# A nanobody interface with a winged helix protein

The target is a winged helix DNA-binding domain-containing protein from Alphaproteobacteria. Its site spans several helices and adjoining loop residues, mixing hydrophobic and charged side chains.

Target sequence: MVSDMTEEQPDRIIHQPVRTRIMAALFPLDPGAMLEFRDLKILTGASDGNLGGHITALEKARYIEVIKDFKAKRPRTRLMLSAEGRKAFDAYRTFLRALLDDGG

Starting nanobody: DVQLQESGGGLVQAGGSLRLSCAASGSIRRFLYLGWWRQAPGKEREFVARIIGQIRTELADSVKGRFTISIDSAENTLALQMNRLKPEDTAVYYCFATSLFDYWGQGTQVTVSS

A model of the two together, with the target as the first chain:
Amino acid sequence: MVSDMTEEQPDRIIHQPVRTRIMAALFPLDPGAMLEFRDLKILTGASDGNLGGHITALEKARYIEVIKDFKAKRPRTRLMLSAEGRKAFDAYRTFLRALLDDGG
Amino acid sequence: DVQLQESGGGLVQAGGSLRLSCAASGSIRRFLYLGWWRQAPGKEREFVARIIGQIRTELADSVKGRFTISIDSAENTLALQMNRLKPEDTAVYYCFATSLFDYWGQGTQVTVSS
Repeated sequence: MVSDMTEEQPDRIIHQPVRTRIMAALFPLDPGAMLEFRDLKILTGASDGNLGGHITALEKARYIEVIKDFKAKRPRTRLMLSAEGRKAFDAYRTFLRALLDDGG
Repeated sequence: DVQLQESGGGLVQAGGSLRLSCAASGSIRRFLYLGWWRQAPGKEREFVARIIGQIRTELADSVKGRFTISIDSAENTLALQMNRLKPEDTAVYYCFATSLFDYWGQGTQVTVSS
């Protein structure tokens, strides 16, 4: 009987240093609360292009929502964690915590 | 391994002030969020104040105008300045830090007598 084996792996979309920090920055916020792109630059230390690419990857995965509008006639990009993203990051943290705790 | 240790709690008369400190065993600047929560007897732990990176601070409505949260990078400590204290502020106050995982201090008692 071939068992239905599931390999436990960290979420391949989240498991990248910059993407992990983006998710970690959004996760403690209340649902619907947002951070601006410039805030995430500060929190991640990433360049504009690098950060933009990681945001695109998370948006394509439906883990974040990106809202582009204007504030005082200047472009503004804001990000929020989606319900799907919240579940995915919680699972990602649970997976990593299990790895850290397997010695006990 | 990150350890957080609160200090500065105690007994104070209503209208008085206290300053809580939280020392961290690792660099406090590595955390995305740093803050304070409190738990009164018979109640759930509730949010008091936090710092989000170098972006902004947020305070619970019940403490706005009375409490100030700050970081002393040189001393590697998080502080909570509590002014105009009320009996309702009586609680155990917990230091909180997070990025990927959450870390809590053991708590310090604040008692405000009328």

Numbering is sequential along each chain and follows no antibody scheme. All structures and effects come from computation, and none has been measured. Each variant is compared with the working design, the best so far. Changes always refer to nanobody residues.

## CDR1 and CDR3 contacts

The first variant is p.Tyr33Leu + p.Phe101Trp + p.Asp102Glu. In CDR1, Tyr33 hydrogen-bonds to the target's Ala25 backbone and packs against Ala25, Pro28 and Leu29. In CDR3, Phe101 contacts target Arg93, Leu96, Arg97 and Leu100, while Asp102 pairs with Arg93.

The combination is computed to be favorable and becomes the working design. Leu33 only grazes its neighbors, Trp101 lies against both arginines, and the longer Glu102 keeps the salt bridge while reaching target Phe27 and Pro28. Target Asp30 gains a salt bridge with nanobody Arg50 and packing from framework Trp37 and Phe47. These gains may explain the result, but no single change can be credited.

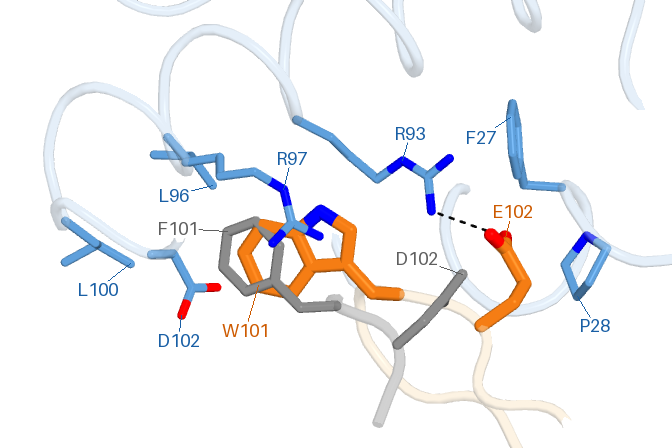
The changes p.Phe101Trp + p.Asp102Glu near target Phe27, Pro28, Arg93 and Arg97, with old side chains gray, new ones orange and target residues blue. These views use one predicted model apiece and draw its polar contacts as dashes; the description keeps to bonds found in a majority of the models.

## The CDR2 face

CDR2 residue Ile55, now resting on target Ile42, loses its side chain in p.Ile55Gly. The computed effect is neutral, so isoleucine stays. Glycine makes no stable target contact, suggesting that this hydrophobic pairing contributes little.

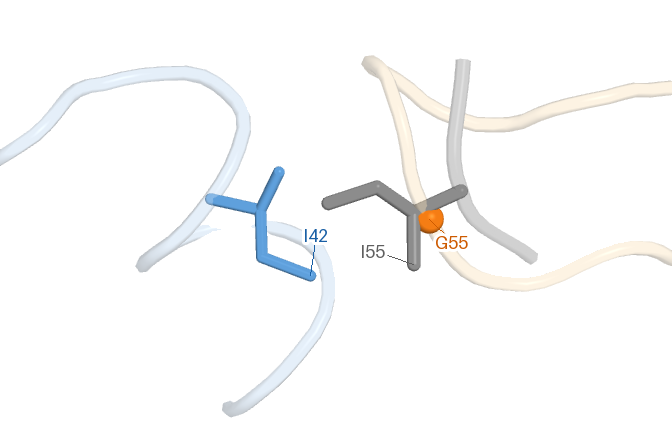
The change p.Ile55Gly beside target Ile42.

With p.Ile55Glu, an acid faces target Ile42 instead. This is computed to be favorable and is carried forward. Glu55 also packs on Ile42, so the contacts do not explain the gain.

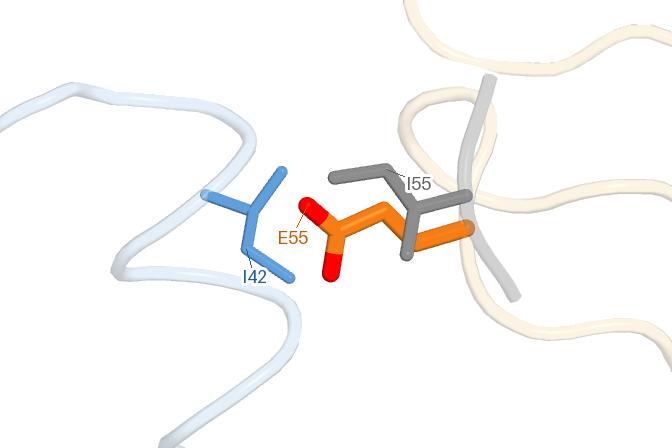
The change p.Ile55Glu beside target Ile42.

The change p.Arg50Asn replaces the CDR2 arginine that lies on target Leu29 and pairs with Asp30. It is computed to be strongly unfavorable. Asn50 hardly reaches Leu29, the salt bridge disappears, and nanobody Phe47 and Glu102 lose their packing on Asp30 and Pro28, respectively. The target loop probably needs arginine's length and charge.

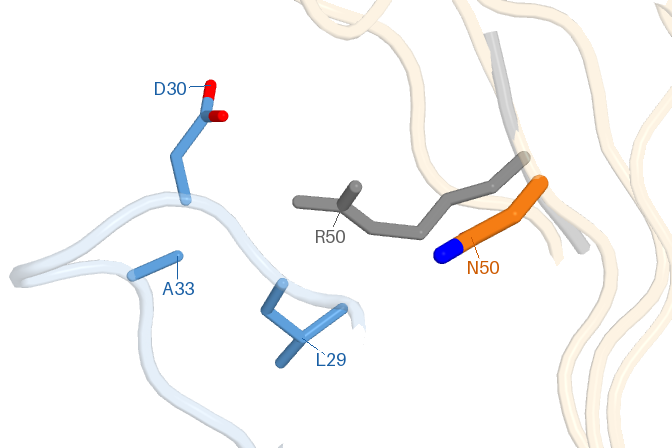
The change p.Arg50Asn near target Leu29, Asp30 and Ala33.

## CDR3 and the adjoining loops

In p.Ser99Met + p.Leu100Gln + p.Glu102Lys, all changes fall in CDR3. Ser99 skims target Ala24, Leu100 packs on Phe89 and Arg93 and hydrogen-bonds to the latter through its backbone, and Glu102 pairs with Arg93. The computed result is highly unfavorable, with no reliable binding arrangement. Lysine could repel Arg93, and glutamine may suit Phe89 poorly, but the effects cannot be separated.

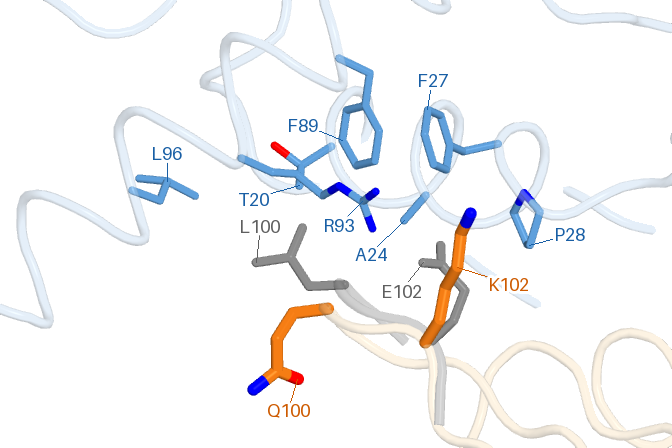
The changes p.Leu100Gln + p.Glu102Lys, overlaid on the working design's pose near target Phe27, Pro28, Phe89 and Arg93.

The variant p.Glu55Met + p.Phe96Ile + p.Glu102Asn alters the contact with target Ile42, a CDR3 ring lying on Pro28, and the acidic partner of Arg93. It too is computed to be strongly unfavorable. Met55 keeps its contact, but Ile96 has no steady partner, Asn102 forms no salt bridge, and nanobody Leu100 lets go of Arg93. Weaker anchoring of CDR3 likely outweighs added packing on target Ala25 and Asp39.

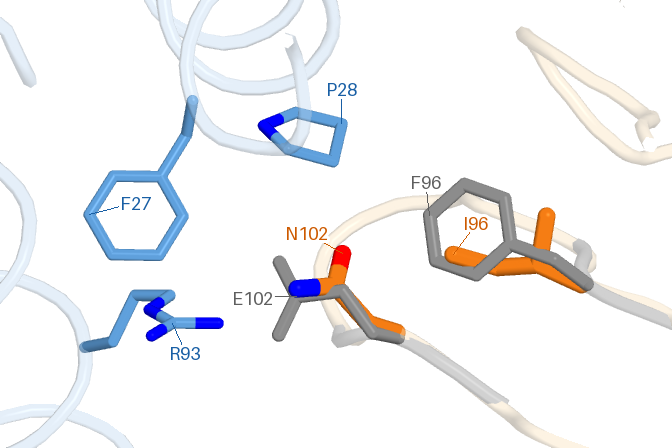
The changes p.Phe96Ile + p.Glu102Asn near target Phe27, Pro28 and Arg93.

All three CDRs change in p.Leu32Asp + p.Arg56Ser + p.Glu102Tyr. Leu32 packs on target Ala24, Ala25 and Leu43, Arg56 pairs with Asp39 close to the like-charged Arg38, and Glu102 pairs with Arg93. A large unfavorable effect is computed. Asp32 gains a salt bridge to target Arg21, Ser56 hydrogen-bonds to Asp39, and Tyr102 still covers Phe27 and Pro28. However, the salt bridges to Asp39, Arg93 and Asp30 all vanish, as does framework packing on Asp30, and these losses probably dominate.

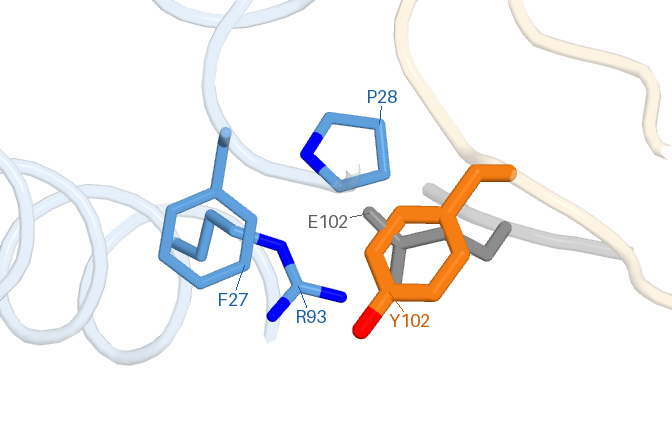
The change p.Glu102Tyr near target Phe27, Pro28 and Arg93.

The variant p.Leu33Lys + p.Ser99Ile + p.Leu100Met replaces Leu33, loosely set against target Ala25, Pro28 and Leu29, along with Ser99 by Ala24 and Leu100 on Phe89 and Arg93. Computation rates it as very unfavorable and yields no dependable pose. A charge facing nonpolar residues or crowding in CDR3 could be responsible, though neither is tested alone.

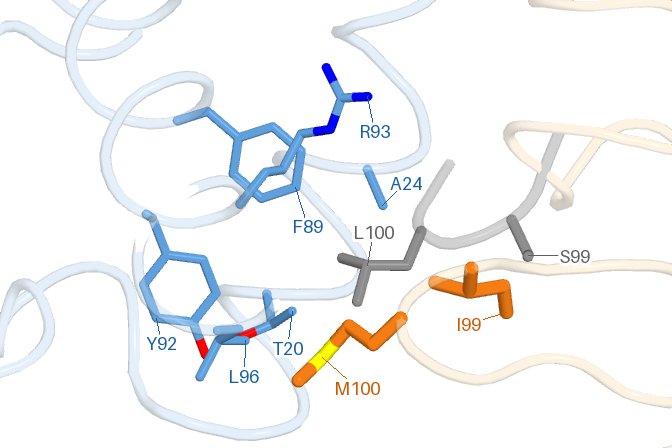
The changes p.Ser99Ile + p.Leu100Met near target Thr20, Ala24, Phe89 and Arg93.

## Around target Ala24 to Asp30

The change p.Leu32Phe enlarges the CDR1 side chain seated on target Ala24, Ala25 and Leu43. It is computed to be unfavorable. The ring leaves Ala24 and reaches Leu35 and Asp39, while nanobody Ile52 loses Leu43. Although nanobody Arg56 gains a salt bridge to Glu36, the extra bulk appears to disturb the fit.

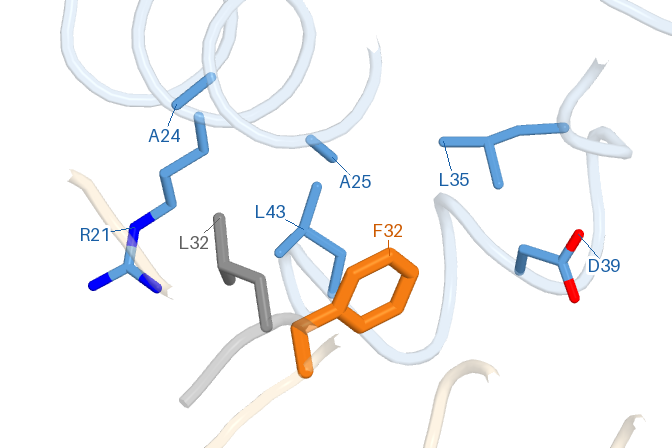
The change p.Leu32Phe among target Ala24, Ala25, Leu35, Asp39 and Leu43.

In p.Arg50Leu, a hydrophobic residue replaces the partner of target Leu29 and Asp30. The computed outcome is unfavorable. Leu50 makes only marginal contact with Leu29, and Asp30 loses both its salt bridge and the packing from nanobody Trp37 and Phe47. As with asparagine, a shorter, uncharged side chain seems unable to hold this loop.

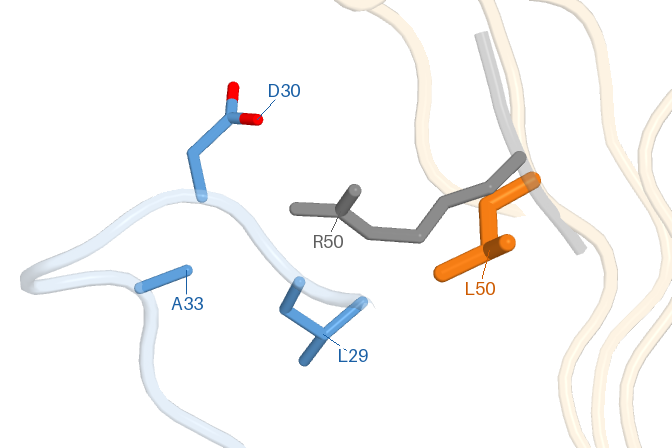
The change p.Arg50Leu near target Leu29, Asp30 and Ala33.

CDR3 residue Thr98, which packs on target Pro28, loses a methyl group in p.Thr98Ser. The effect is computed to be favorable, and Ser98 joins the working design. Serine only brushes Pro28, but nanobody Leu32 now reaches target Arg21. Removing the branch may let the neighboring loops settle differently.

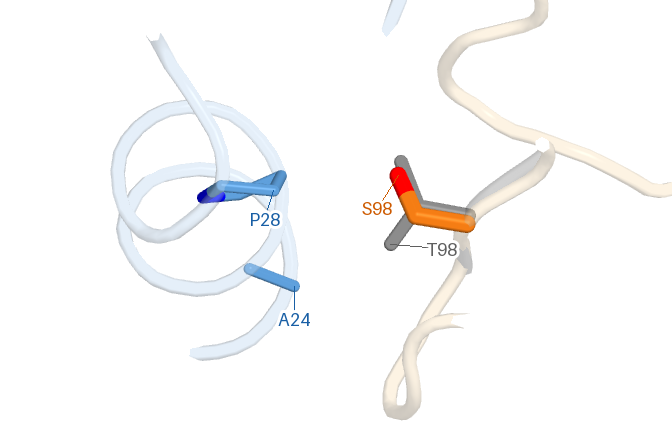
The change p.Thr98Ser near target Ala24 and Pro28.

## CDR3 and CDR1 along the helices

The change p.Glu102Trp acts alone on the residue that covers target Phe27 and Pro28 and pairs with Arg93. It is computed to be strongly unfavorable. Tryptophan retains the packing but cannot form the salt bridge. Nanobody Leu100 gains target Leu96, while Leu32 loses Arg21. Every variant lacking an acid at position 102 fares poorly, which points to the charge as important.

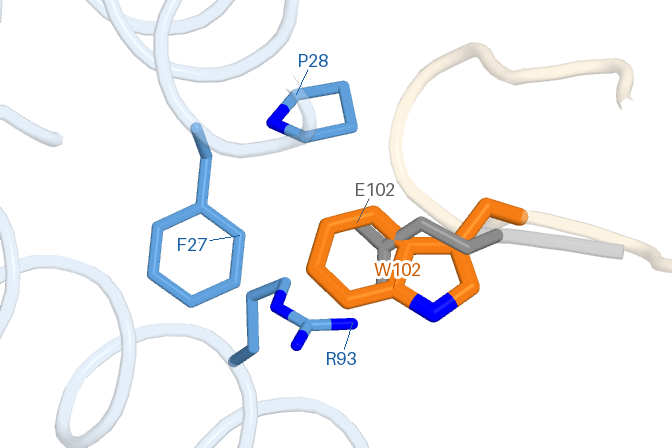
The change p.Glu102Trp near target Phe27, Pro28 and Arg93.

Ser99, in slight contact with target Ala24, is enlarged in p.Ser99Asn. No appreciable difference is computed, and serine is retained. Asn99 is just as peripheral, so either small polar residue appears acceptable.

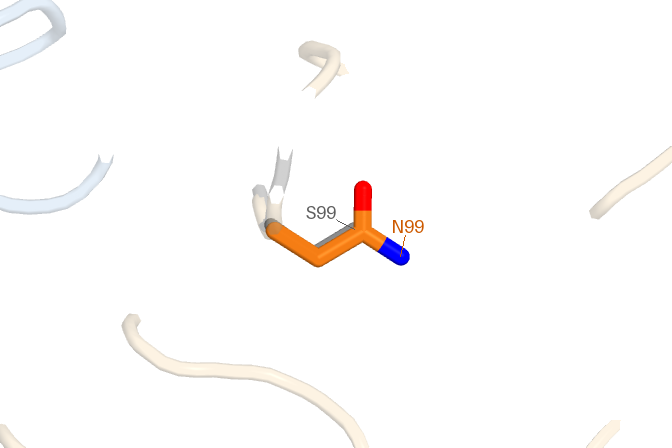
The change p.Ser99Asn, with no target residue close enough to be drawn.

With p.Leu33His, a polar ring replaces the leucine now packed on target Pro28. This is computed to be unfavorable. His33 hydrogen-bonds to the target's Ala25 backbone and packs on Ala25, Pro28 and Leu35, but nanobody Leu32 loses Arg21 and Phe47 loses Asp30. The starting tyrosine made the same hydrogen bond in a design without Asp30 contacts, so a ring here may compete with neighboring interactions.

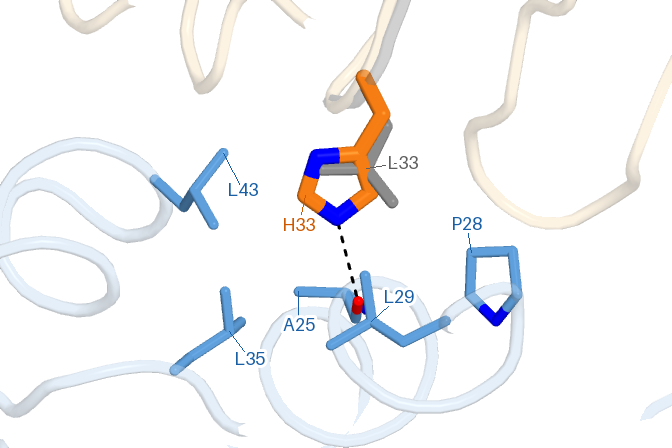
The change p.Leu33His near target Ala25, Pro28, Leu29 and Leu35.

## Charged contacts and CDR3 packing

The variant p.Arg50Thr + p.Arg56Trp + p.Ser99Val replaces the partners of target Asp30 and Asp39, plus the serine near Ala24. The computed effect is severely unfavorable, and no credible complex emerges. Removing both salt bridges is a plausible cause, consistent with the single changes at position 50, although the individual shares are unknown.

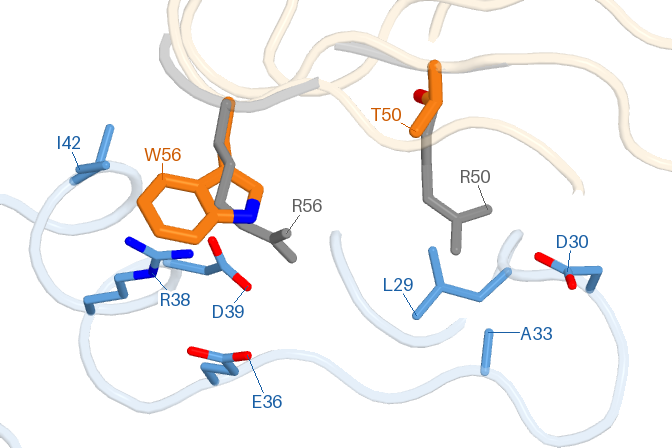
The changes p.Arg50Thr + p.Arg56Trp, overlaid on the working design's pose near target Leu29, Asp30, Arg38 and Asp39.

The change p.Ser98Gln lengthens a residue at the edge of target Pro28. It is computed to be essentially neutral and is not kept. Gln98 packs on Pro28 and hydrogen-bonds to the target's Ala24 backbone, while nanobody Glu102 loses Pro28. These effects may cancel, and small size is evidently not required here.

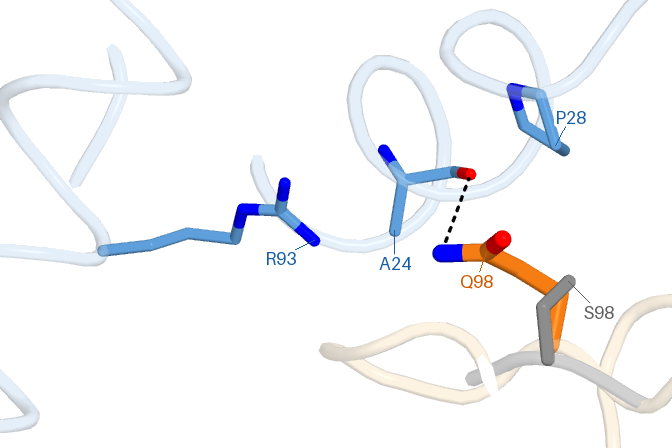
The change p.Ser98Gln near target Ala24, Pro28 and Arg93.

In p.Trp101Asp, an acid replaces the ring lying against target Arg93 and Arg97. An unfavorable result is computed. Asp101 forms a salt bridge with Arg97 but gives up the packing on both arginines. A broad aromatic surface probably suits their long side chains better than one exposed ion pair does.

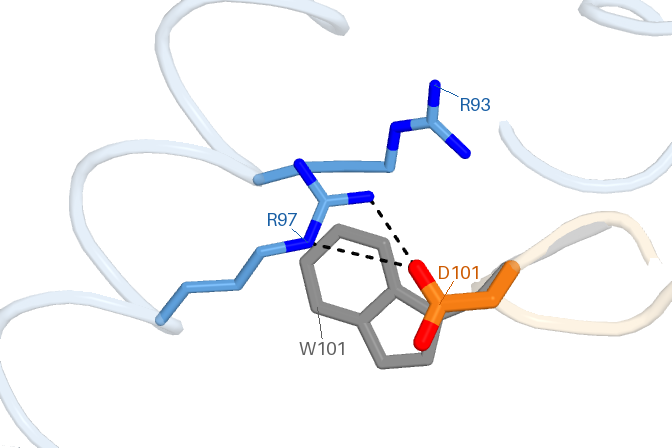
The change p.Trp101Asp beside target Arg93 and Arg97.

## Requirements of the site

The best design carries p.Tyr33Leu + p.Ile55Glu + p.Thr98Ser + p.Phe101Trp + p.Asp102Glu. It is computed to be far more favorable than the start, with a confidently predicted interface.

Final nanobody: DVQLQESGGGLVQAGGSLRLSCAASGSIRRFLLLGWWRQAPGKEREFVARIIGQERTELADSVKGRFTISIDSAENTLALQMNRLKPEDTAVYYCFASSLWEYWGQGTQVTVSS

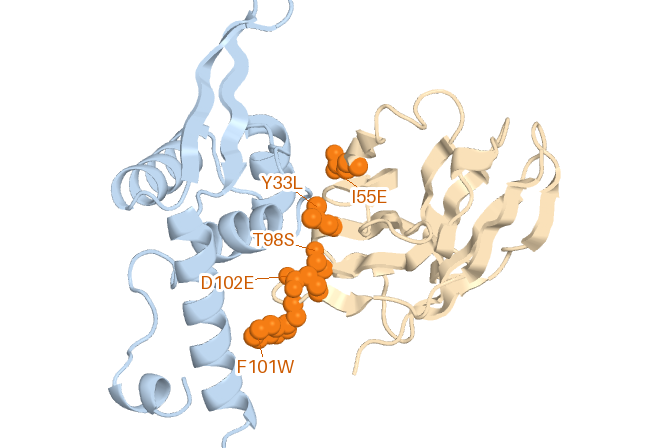
The final complex, with the target pale blue, the nanobody pale orange and side chains that differ from the start as orange spheres.

The predictions most clearly favor two charged anchors on the nanobody: Arg50 against target Asp30, flanked by framework Trp37 and Phe47, and Glu102 against target Arg93. They also favor aliphatic residues in CDR1, with Leu32 on target Arg21, Ala24, Ala25 and Leu43 and Leu33 on Pro28, and the aromatic Trp101 across Arg93 and Arg97.

Nanobody Ile52 on target Leu35 and Leu43, Arg56 on Asp39, Phe96 on Pro28 and Leu100 on Phe89 and Arg93 complete the modelled interface, though none is tested alone. Glutamate is preferred at position 55, serine or glutamine at 98, and serine or asparagine at 99.

The predictions argue against removing either anchoring charge, placing rings at positions 32 or 33, or exchanging Trp101 for a small acid. A new hydrogen bond or salt bridge does not appear to help when it costs established contacts.